Q: What is the target, and where is the site?

A: It is a cysteine proteinase from Calocera cornea HHB12733, possibly just one domain. The site is mostly loops, with some strand residues and a short stretch of helix. Structures and binding effects here all come from computational prediction, not measurement.

Q: The target sequence is: MPLDAARIVPGLYLVLSYRMQKGTYHWLIVSTAEGVSPFCFHAAQIPGWHYERKIWDMARSQTSVIGVKIGEYIDANTVDAVLAPVPMSTPAEEGDVEFTCRIWVRAAIRHLHSLGMINCPNVDDLQAEANRLANLHAQDVSLGRFGGVYVSSFSA

The starting design, a helical 91-residue minibinder, is: GAEQELYDLMTEMLIIISSRIQNPGVKSLGKRDKRLVERVAGRIKELLRKHLTPEIRKAYEAFLKFVRRITKKLKPSEQKFVMNVLEEALQ

A model of the two together, with the target as the first chain:
């Protein structure tokens, strides 16, 4: 089951998508509003790490575990222009950790914040919130049941 | 490690498939999607041949159930393609 469309207001979202490895998720940023095509923005690993922007609807995806609103709606072209330059590599502030889709999204969120497009002063708090909420729904989603839609307490 | 790579490949498979099937009216995979499915499944098979344990088998069988459920909207021949490729990886 996808996320409940009735609970999705226009906005910029952090979406965590199902992974077979418990406690871990694929991370995407999603821009969505009524009457416009929703888009996701993420680091895709196949055939090698690359930035991907595509039409993607968390209300129709059968792998979405949660959507967490992190800010107001921003059109997909504006989000793309800001996020496409975010490198496919681990930034120095993350230390010596392996690059993943989550590390890319963390960098993307810090960049959006630095530009005043969202107000997310501590990405670690957002990550803890998102993981906690996703853990509540992961088993249900694995069984074809609903995920959850939330508004972040740590990003606006 | 090999176990981590296996989970990453299962995730990539879910992304490839779910991204295509969420589009309204889509009943089949594209040629590019099918090549990616085969490529990812091939690597999964290599890892399973070397690292299959009862725990990994259980996780992979759960993965197969997940994929079978989400591909139900595809034409039967398209779902069969995906499931055959993934089941063949388990040998």
């Amino acid at each position: 089951m996808p996320l409940d469309a009735a609970r999705i207001v226009p906005g910029l979202y952090l979406v965590l998508s199902y992974r077979m490895q418990k406690g871990t998720y694929h991370w995407l940023i999603v821009s969505t509003a009524e009457g416009v095509s929703p888009f996701c923005f993420h680091a895709a690993q196949i055939p090698g790490w690359h930035y991907e922007r595509k039409i993607w609807d968390m209300a129709r995806s059968q792998t979405s575990v949660i959507g967490v609103k992190i800010g107001e709606y921003i059109d997909a072209n504006t989000v793309d222009a800001v996020l496409a330059p975010v490198p496919m590599s681990t930034p120095a502030e993350e230390g010596d950790v392996e690059f993943t889709c989550r590390i890319w999204v963390r960098a993307a969120i810090r960049h959006l914040h630095s530009l005043g497009m969202i107000n997310c002063p501590n990405v670690d708090d957002l990550q803890a919130e998102a993981n906690r909420l996703a853990n509540l729904h992961a088993q249900d989603v694995s069984l074809g049941r609903f995920g959850g839609v939330y508004v972040s307490s740590f990003s606006a | 490690g090999a176990e981590q790579e296996l989970y990453d490949l299962m995730t990539e498979m879910l992304i490839i498939i779910s991204s295509r099937i969420q589009n309204p009216g889509v009943k089949s995979l594209g040629k590019r999607d099918k090549r990616l499915v085969e490529r990812v499944a091939g690597r999964i098979k290599e890892l399973l041949r070397k690292h299959l344990t009862p725990e990994i088998r259980k996780a992979y069988e759960a993965f197969l159930k997940f994929v079978r459920r989400i591909t139900k909207k595809l034409k039967p021949s398209e779902q069969k393609f995906v499931m055959n490729v993934l089941e063949e990886a388990l040998q």

What do T11Q, E12L, L14H and I21H do to this binder?

A: T11 hydrogen-bonds to target R19 and packs against H26, E12 lies against target Q45 and I46, and L14 and I21 only graze the site. The candidate ranks far lower than the start, our initial parent sequence. It has no reliable docking position, so no single mutation can be blamed.

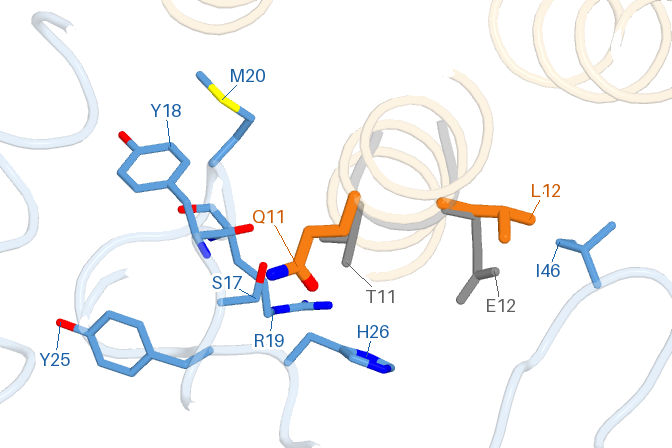
T11Q and E12L, overlaid on the parent's pose near target R19, H26 and I46, with old side chains gray, new ones orange and target residues blue. Throughout, dashed lines are the polar contacts of just the one model drawn; the text goes by what most predictions agree on, which may be fewer bonds.

Q: What about L36H and R39F?

A: L36 brushes target I46, and R39 brushes P47. The pair is predicted to strengthen binding and becomes the parent sequence. H36 remains peripheral, but F39 packs on both target residues, and binder L9 replaces V40 against I46. An aromatic ring probably suits this nonpolar loop patch better than a charge, though neither mutation appears alone.

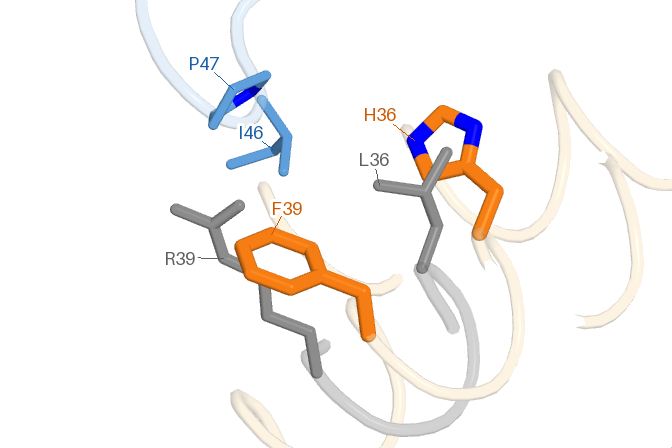
R39F and L36H beside target I46 and P47.

Q: And Y7A, P24N, G25V and F66L?

A: Y7 rests on target M20 and Q21, P24 and G25 lie by target R60, and F66 covers target Y18, M20, T63 and S142. The modelled interface deteriorates sharply, leaving no trustworthy pose. Removing both aromatic rings may cost too much packing.

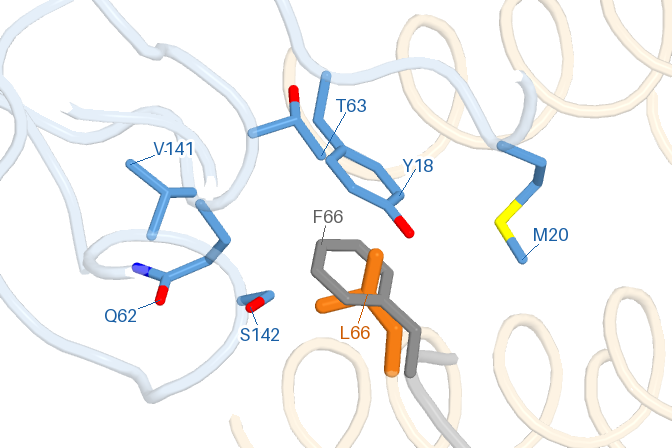
F66L among target Y18, M20, T63 and S142.

Q: How do Y7Q and I15D fare?

A: Y7 covers target M20 and Q21, while I15 packs against target H26 and H42. This is a much poorer predicted binder, with uncertain placement. Burying aspartate's charge could be costly, as could losing the tyrosine ring.

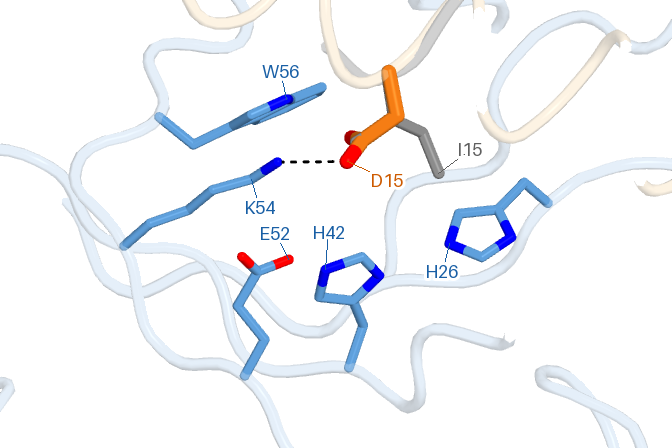
I15D near target H26, H42 and W56.

Q: What follows from Y7V, L14G, F39A and R69Y?

A: Y7 and L14 flank target M20, F39 covers target I46 and P47, and R69 hydrogen-bonds to the backbone of target S142. The candidate is predicted to bind far worse and cannot be confidently placed. Shrinking side chains probably strips away packing, and glycine may loosen the first helix.

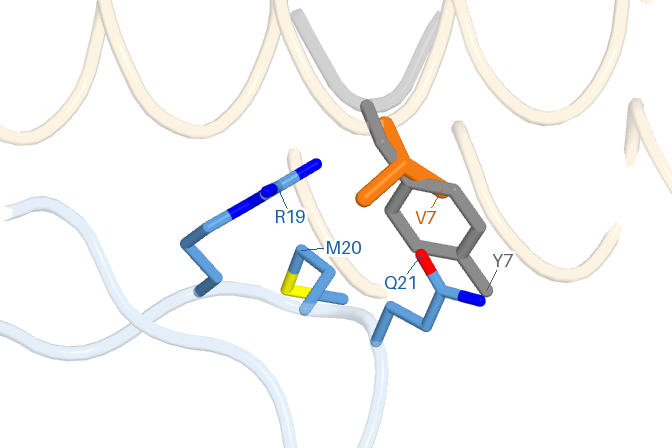
Y7V beside target R19, M20 and Q21.

Q: What about H36R, K75Y, N84K and V85Q?

A: H36 skims target I46, and the others have no consistent target contact. The candidate ranks lower. R36 forms a salt bridge with target E52 but sits near positively charged K54, and binder L14 loses its packing on target Y18 and M20. Repulsion and lost packing may outweigh the new bridge.

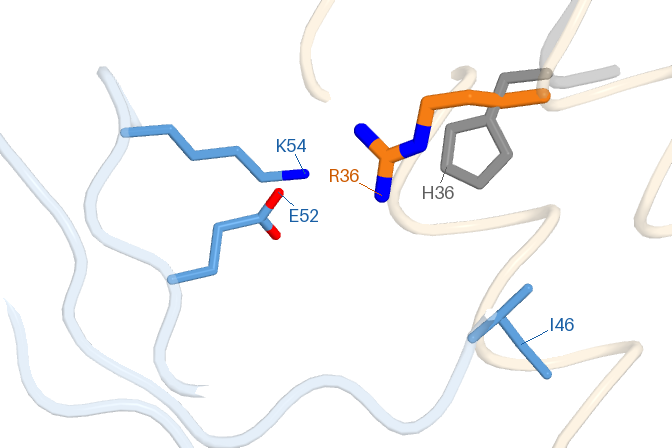
H36R near target I46, E52 and K54.

Q: And D8S, L9R, N23L and G25S?

A: D8 forms a salt bridge with target R19 and hydrogen-bonds to Q45, L9 packs on target I46, and N23 and G25 are marginal. The set is predicted to weaken binding greatly. R9 gains a hydrogen bond to target Q45 and L23 meets target I55, but S8 hardly reaches its partners and binder L14 loses its packing. The first helix may sit less snugly.

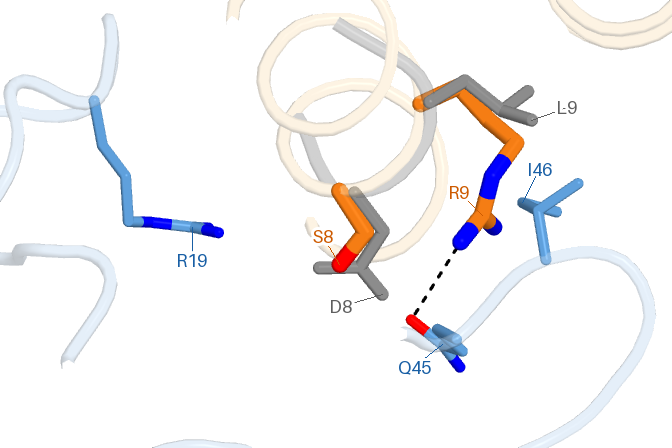
D8S and L9R facing target R19, Q45 and I46.

Q: What happens with S19T, G25E, F66Y and R69M?

A: S19 touches target K54 and the I55 backbone, G25 grazes target R60, F66 covers target Y18, M20, T63 and S142, and R69 reaches target S142 through G144. The modelled interface improves, making this the parent sequence. Y66 keeps the ring's packing and adds a hydrogen bond to the backbone of target Q62. M69 gives up a hydrogen bond but still packs on target L143 and G144, T19 stays on K54, and E25 has no steady partner. The added hydroxyl and a nonpolar neighbour for L143 plausibly help, but credit cannot be divided.

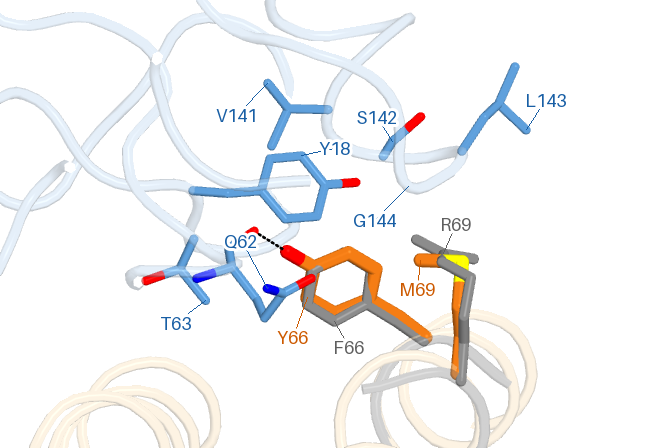
F66Y and R69M near target Y18, Q62, S142 and L143.

Q: What about D8K, E12A, H36R and V40Y?

A: D8 pairs with target R19, E12 packs on target I46, and H36 and V40 brush that isoleucine. The candidate ranks far lower, without a dependable pose. Lysine facing R19 may be repelled, among other possible causes.

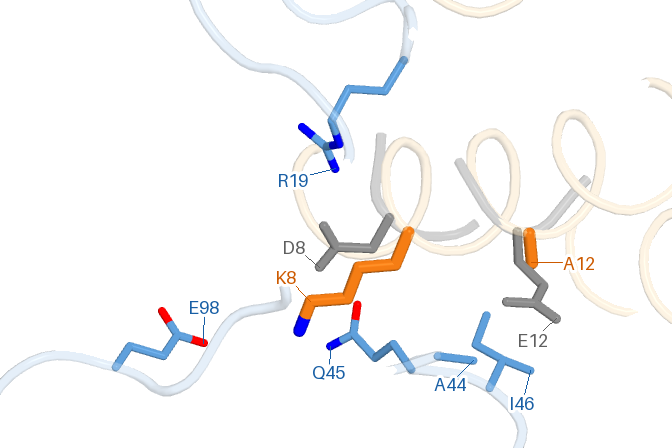
D8K and E12A near target R19, Q45 and I46.

Q: And Y7F with K73V?

A: Y7 lies on target M20 and Q21, and K73 on target Q62. The pair is predicted to bind worse. F7 keeps the same partners, while V73 scarcely reaches Q62. The missing hydroxyl or the branched valine in a helix could matter, but the contacts do not settle it.

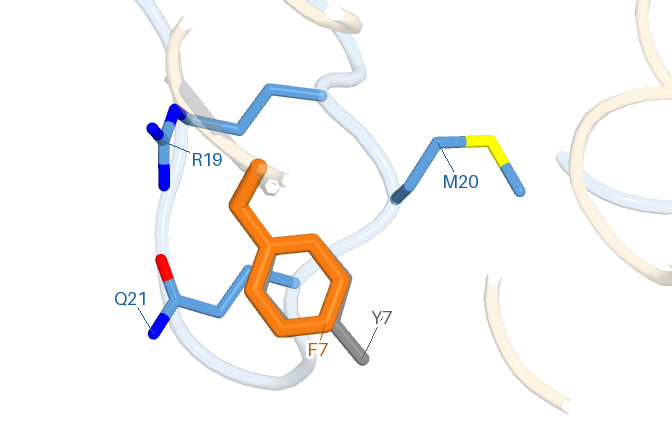
Y7F beside target M20 and Q21.

Q: How do Q22N and P24Q fare?

A: Q22 packs on target W56, R60 and S61 and hydrogen-bonds to D57 and R60, while P24 rests on R60. This is a much poorer predicted binder. N22 keeps most of those contacts, and Q24 adds a hydrogen bond to R60. However, the backbone bond from position 22 to R60 disappears, as does binder S18's bond to target T63. A shorter side chain and a looser loop may shift the helix end.

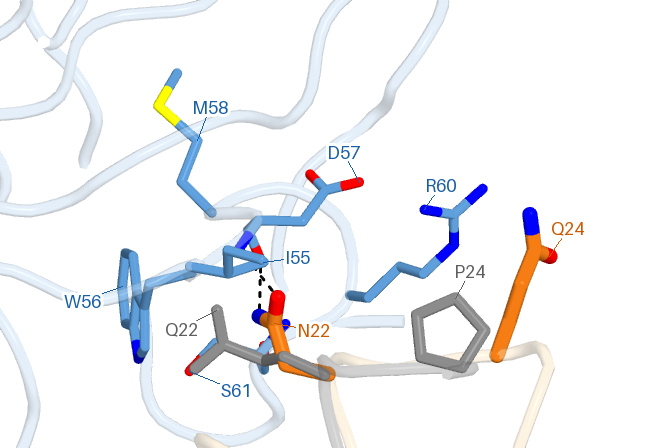
Q22N and P24Q near target W56, D57, R60 and S61.

Q: What do D8R, T19S, M69K and P76K do?

A: D8 pairs with target R19, T19 touches target K54, M69 covers target L143 and G144, and P76 has no steady partner. The modelled interface deteriorates greatly. R8 bridges to target E98 instead, and K69 trades its packing for a hydrogen bond to the backbone of target S142. These polar contacts seem not to repay the losses.

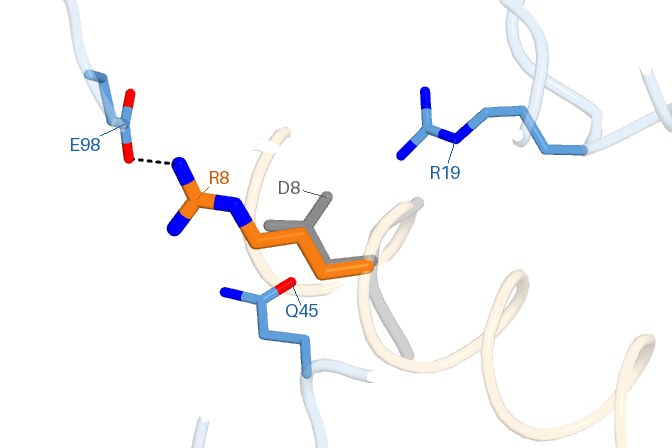
D8R near target R19, Q45 and E98.

Q: And E12Q with M69H?

A: E12 packs on target I46, and M69 on target L143 and G144. The pair is predicted to weaken binding substantially. Q12 still meets I46, but H69 only grazes G144. Lost packing at 69 is a likely cause, though removing E12's charge may also count.

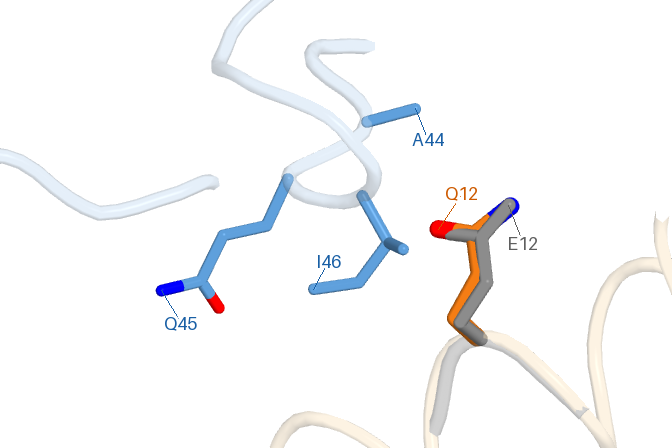
E12Q beside target Q45 and I46.

Q: What about L9Q, L14I, I21F and F63Y?

A: L9 touches target I46, L14 target R19 and M20, I21 target Q62, and F63 target M20. The candidate ranks far lower, and its placement is unresolved. These nonpolar positions may be sensitive to shape and added polarity.

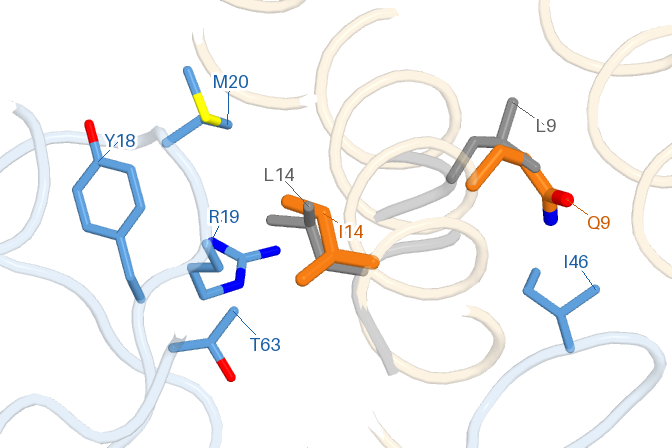
L14I and L9Q, overlaid on the parent's pose near target R19, M20 and I46.

Q: And D8V with K73S?

A: D8 bridges to target R19 and packs on Q45, while K73 lies against target Q62. Predicted binding is about unchanged, and the parent sequence stays. V8 packs on target Q45 and I46, and S73 loses contact. New packing may offset the lost salt bridge, so neither original charge appears indispensable.

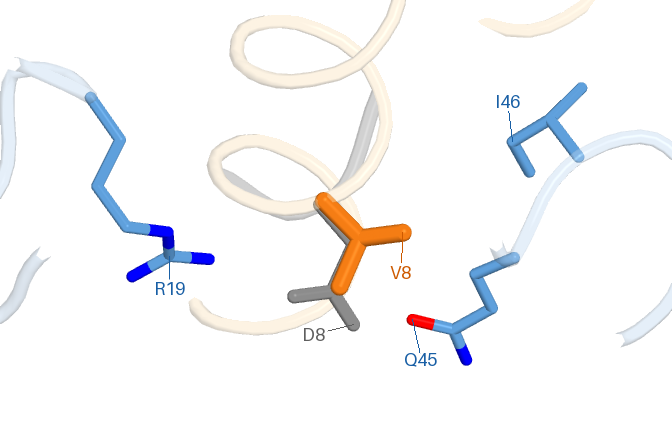
D8V among target R19, Q45 and I46.

Q: What follows from Q4F, M10P, E12R and I70L?

A: Q4 hydrogen-bonds to target Q21, while M10, E12 and I70 pack on target M20, I46 and Q62 respectively. The candidate is predicted to bind far worse, with no credible pose. Proline inside the first helix is one suspect, since it interrupts backbone hydrogen bonding.

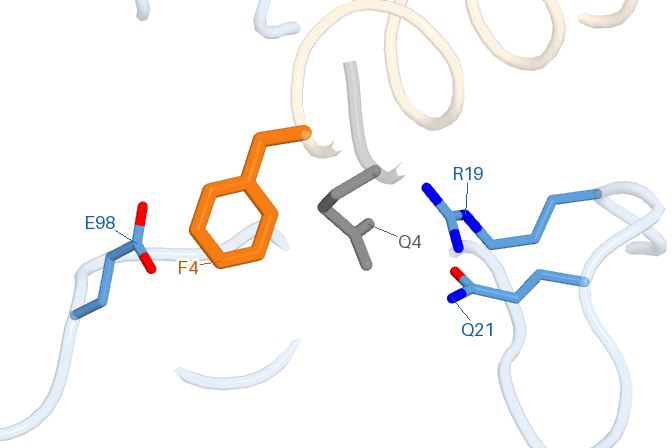
Q4F, overlaid on the parent's pose near target R19 and Q21.

Q: What about D8A, T11Q, Y66W and M69V?

A: D8 and T11 engage target R19, Y66 packs around target Y18 and bonds to Q62, and M69 covers target L143. This is a far poorer predicted binder, lacking a settled position. Glutamine and tryptophan may crowd their sites, while valine may fall short.

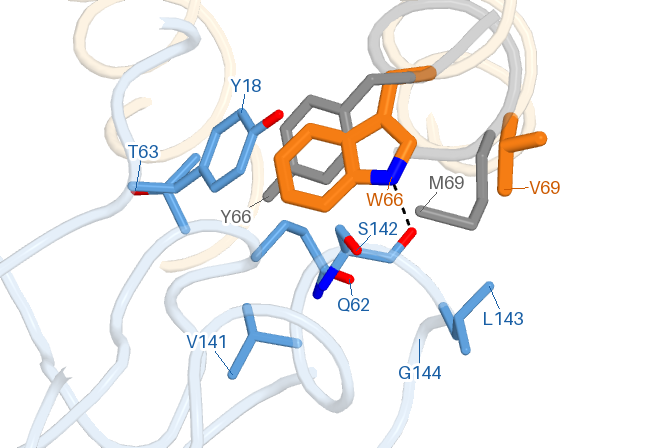
Y66W and M69V near target Y18, Q62 and L143.

Q: And Q4E, E12D, S18H and F63M?

A: Q4 bonds to target Q21, E12 touches target I46, S18 bonds to target T63, and F63 packs on target M20. The candidate ranks far lower and docks ambiguously. Histidine may be too bulky against T63, but the cause is not isolated.

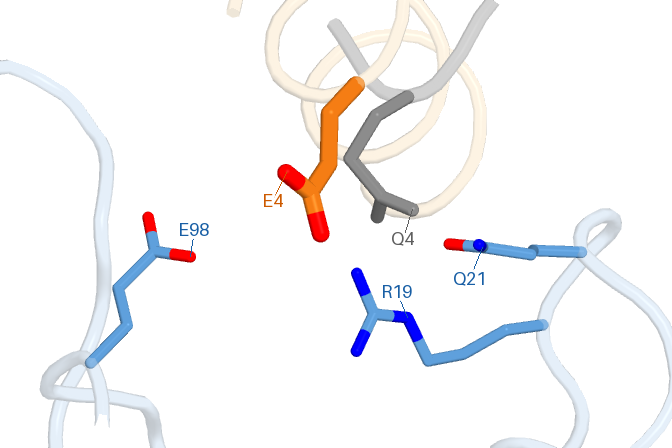
Q4E near target R19, Q21 and E98.

Q: Which design is best overall?

A: The one carrying S19T, G25E, L36H, R39F, F66Y and R69M. It is predicted to bind far better than the start, with a confidently modelled interface.

Its sequence is: GAEQELYDLMTEMLIIISTRIQNPEVKSLGKRDKRHVEFVAGRIKELLRKHLTPEIRKAYEAFLKYVRMITKKLKPSEQKFVMNVLEEALQ

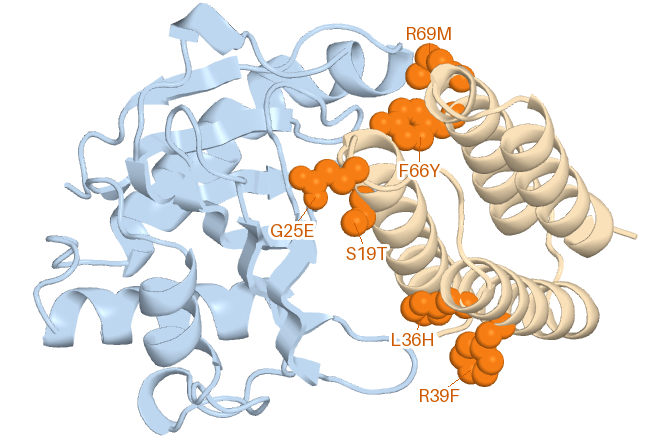
The whole final complex, with the target pale blue, the binder pale orange and side chains changed from the start as orange spheres.

Q: What does this target want from a binder?

A: The predictions favor nonpolar packing framed by well-placed hydrogen bonds, though grouped mutations make each preference tentative. On the binder, Y7, M10, L14 and F63 surround target M20, and I15 covers target H26 and H42. Target I46 and P47 suit an aromatic ring at 39, with L9 and E12 also against I46. Position 66 suits tyrosine, which packs and reaches the backbone of target Q62, and 69 suits a long, nonpolar side chain against target L143.

Small polar residues at 11 and 18 bond to target R19 and T63, while Q22 and P24 hold the loop around target R60. Position 8 accepts aspartate or, alongside K73S, valine. The predictions argue against positive charge at 8, charge at 15, smaller residues at the aromatic positions, and proline or glycine within the first helix. A new salt bridge or hydrogen bond is not expected to help if existing packing is lost.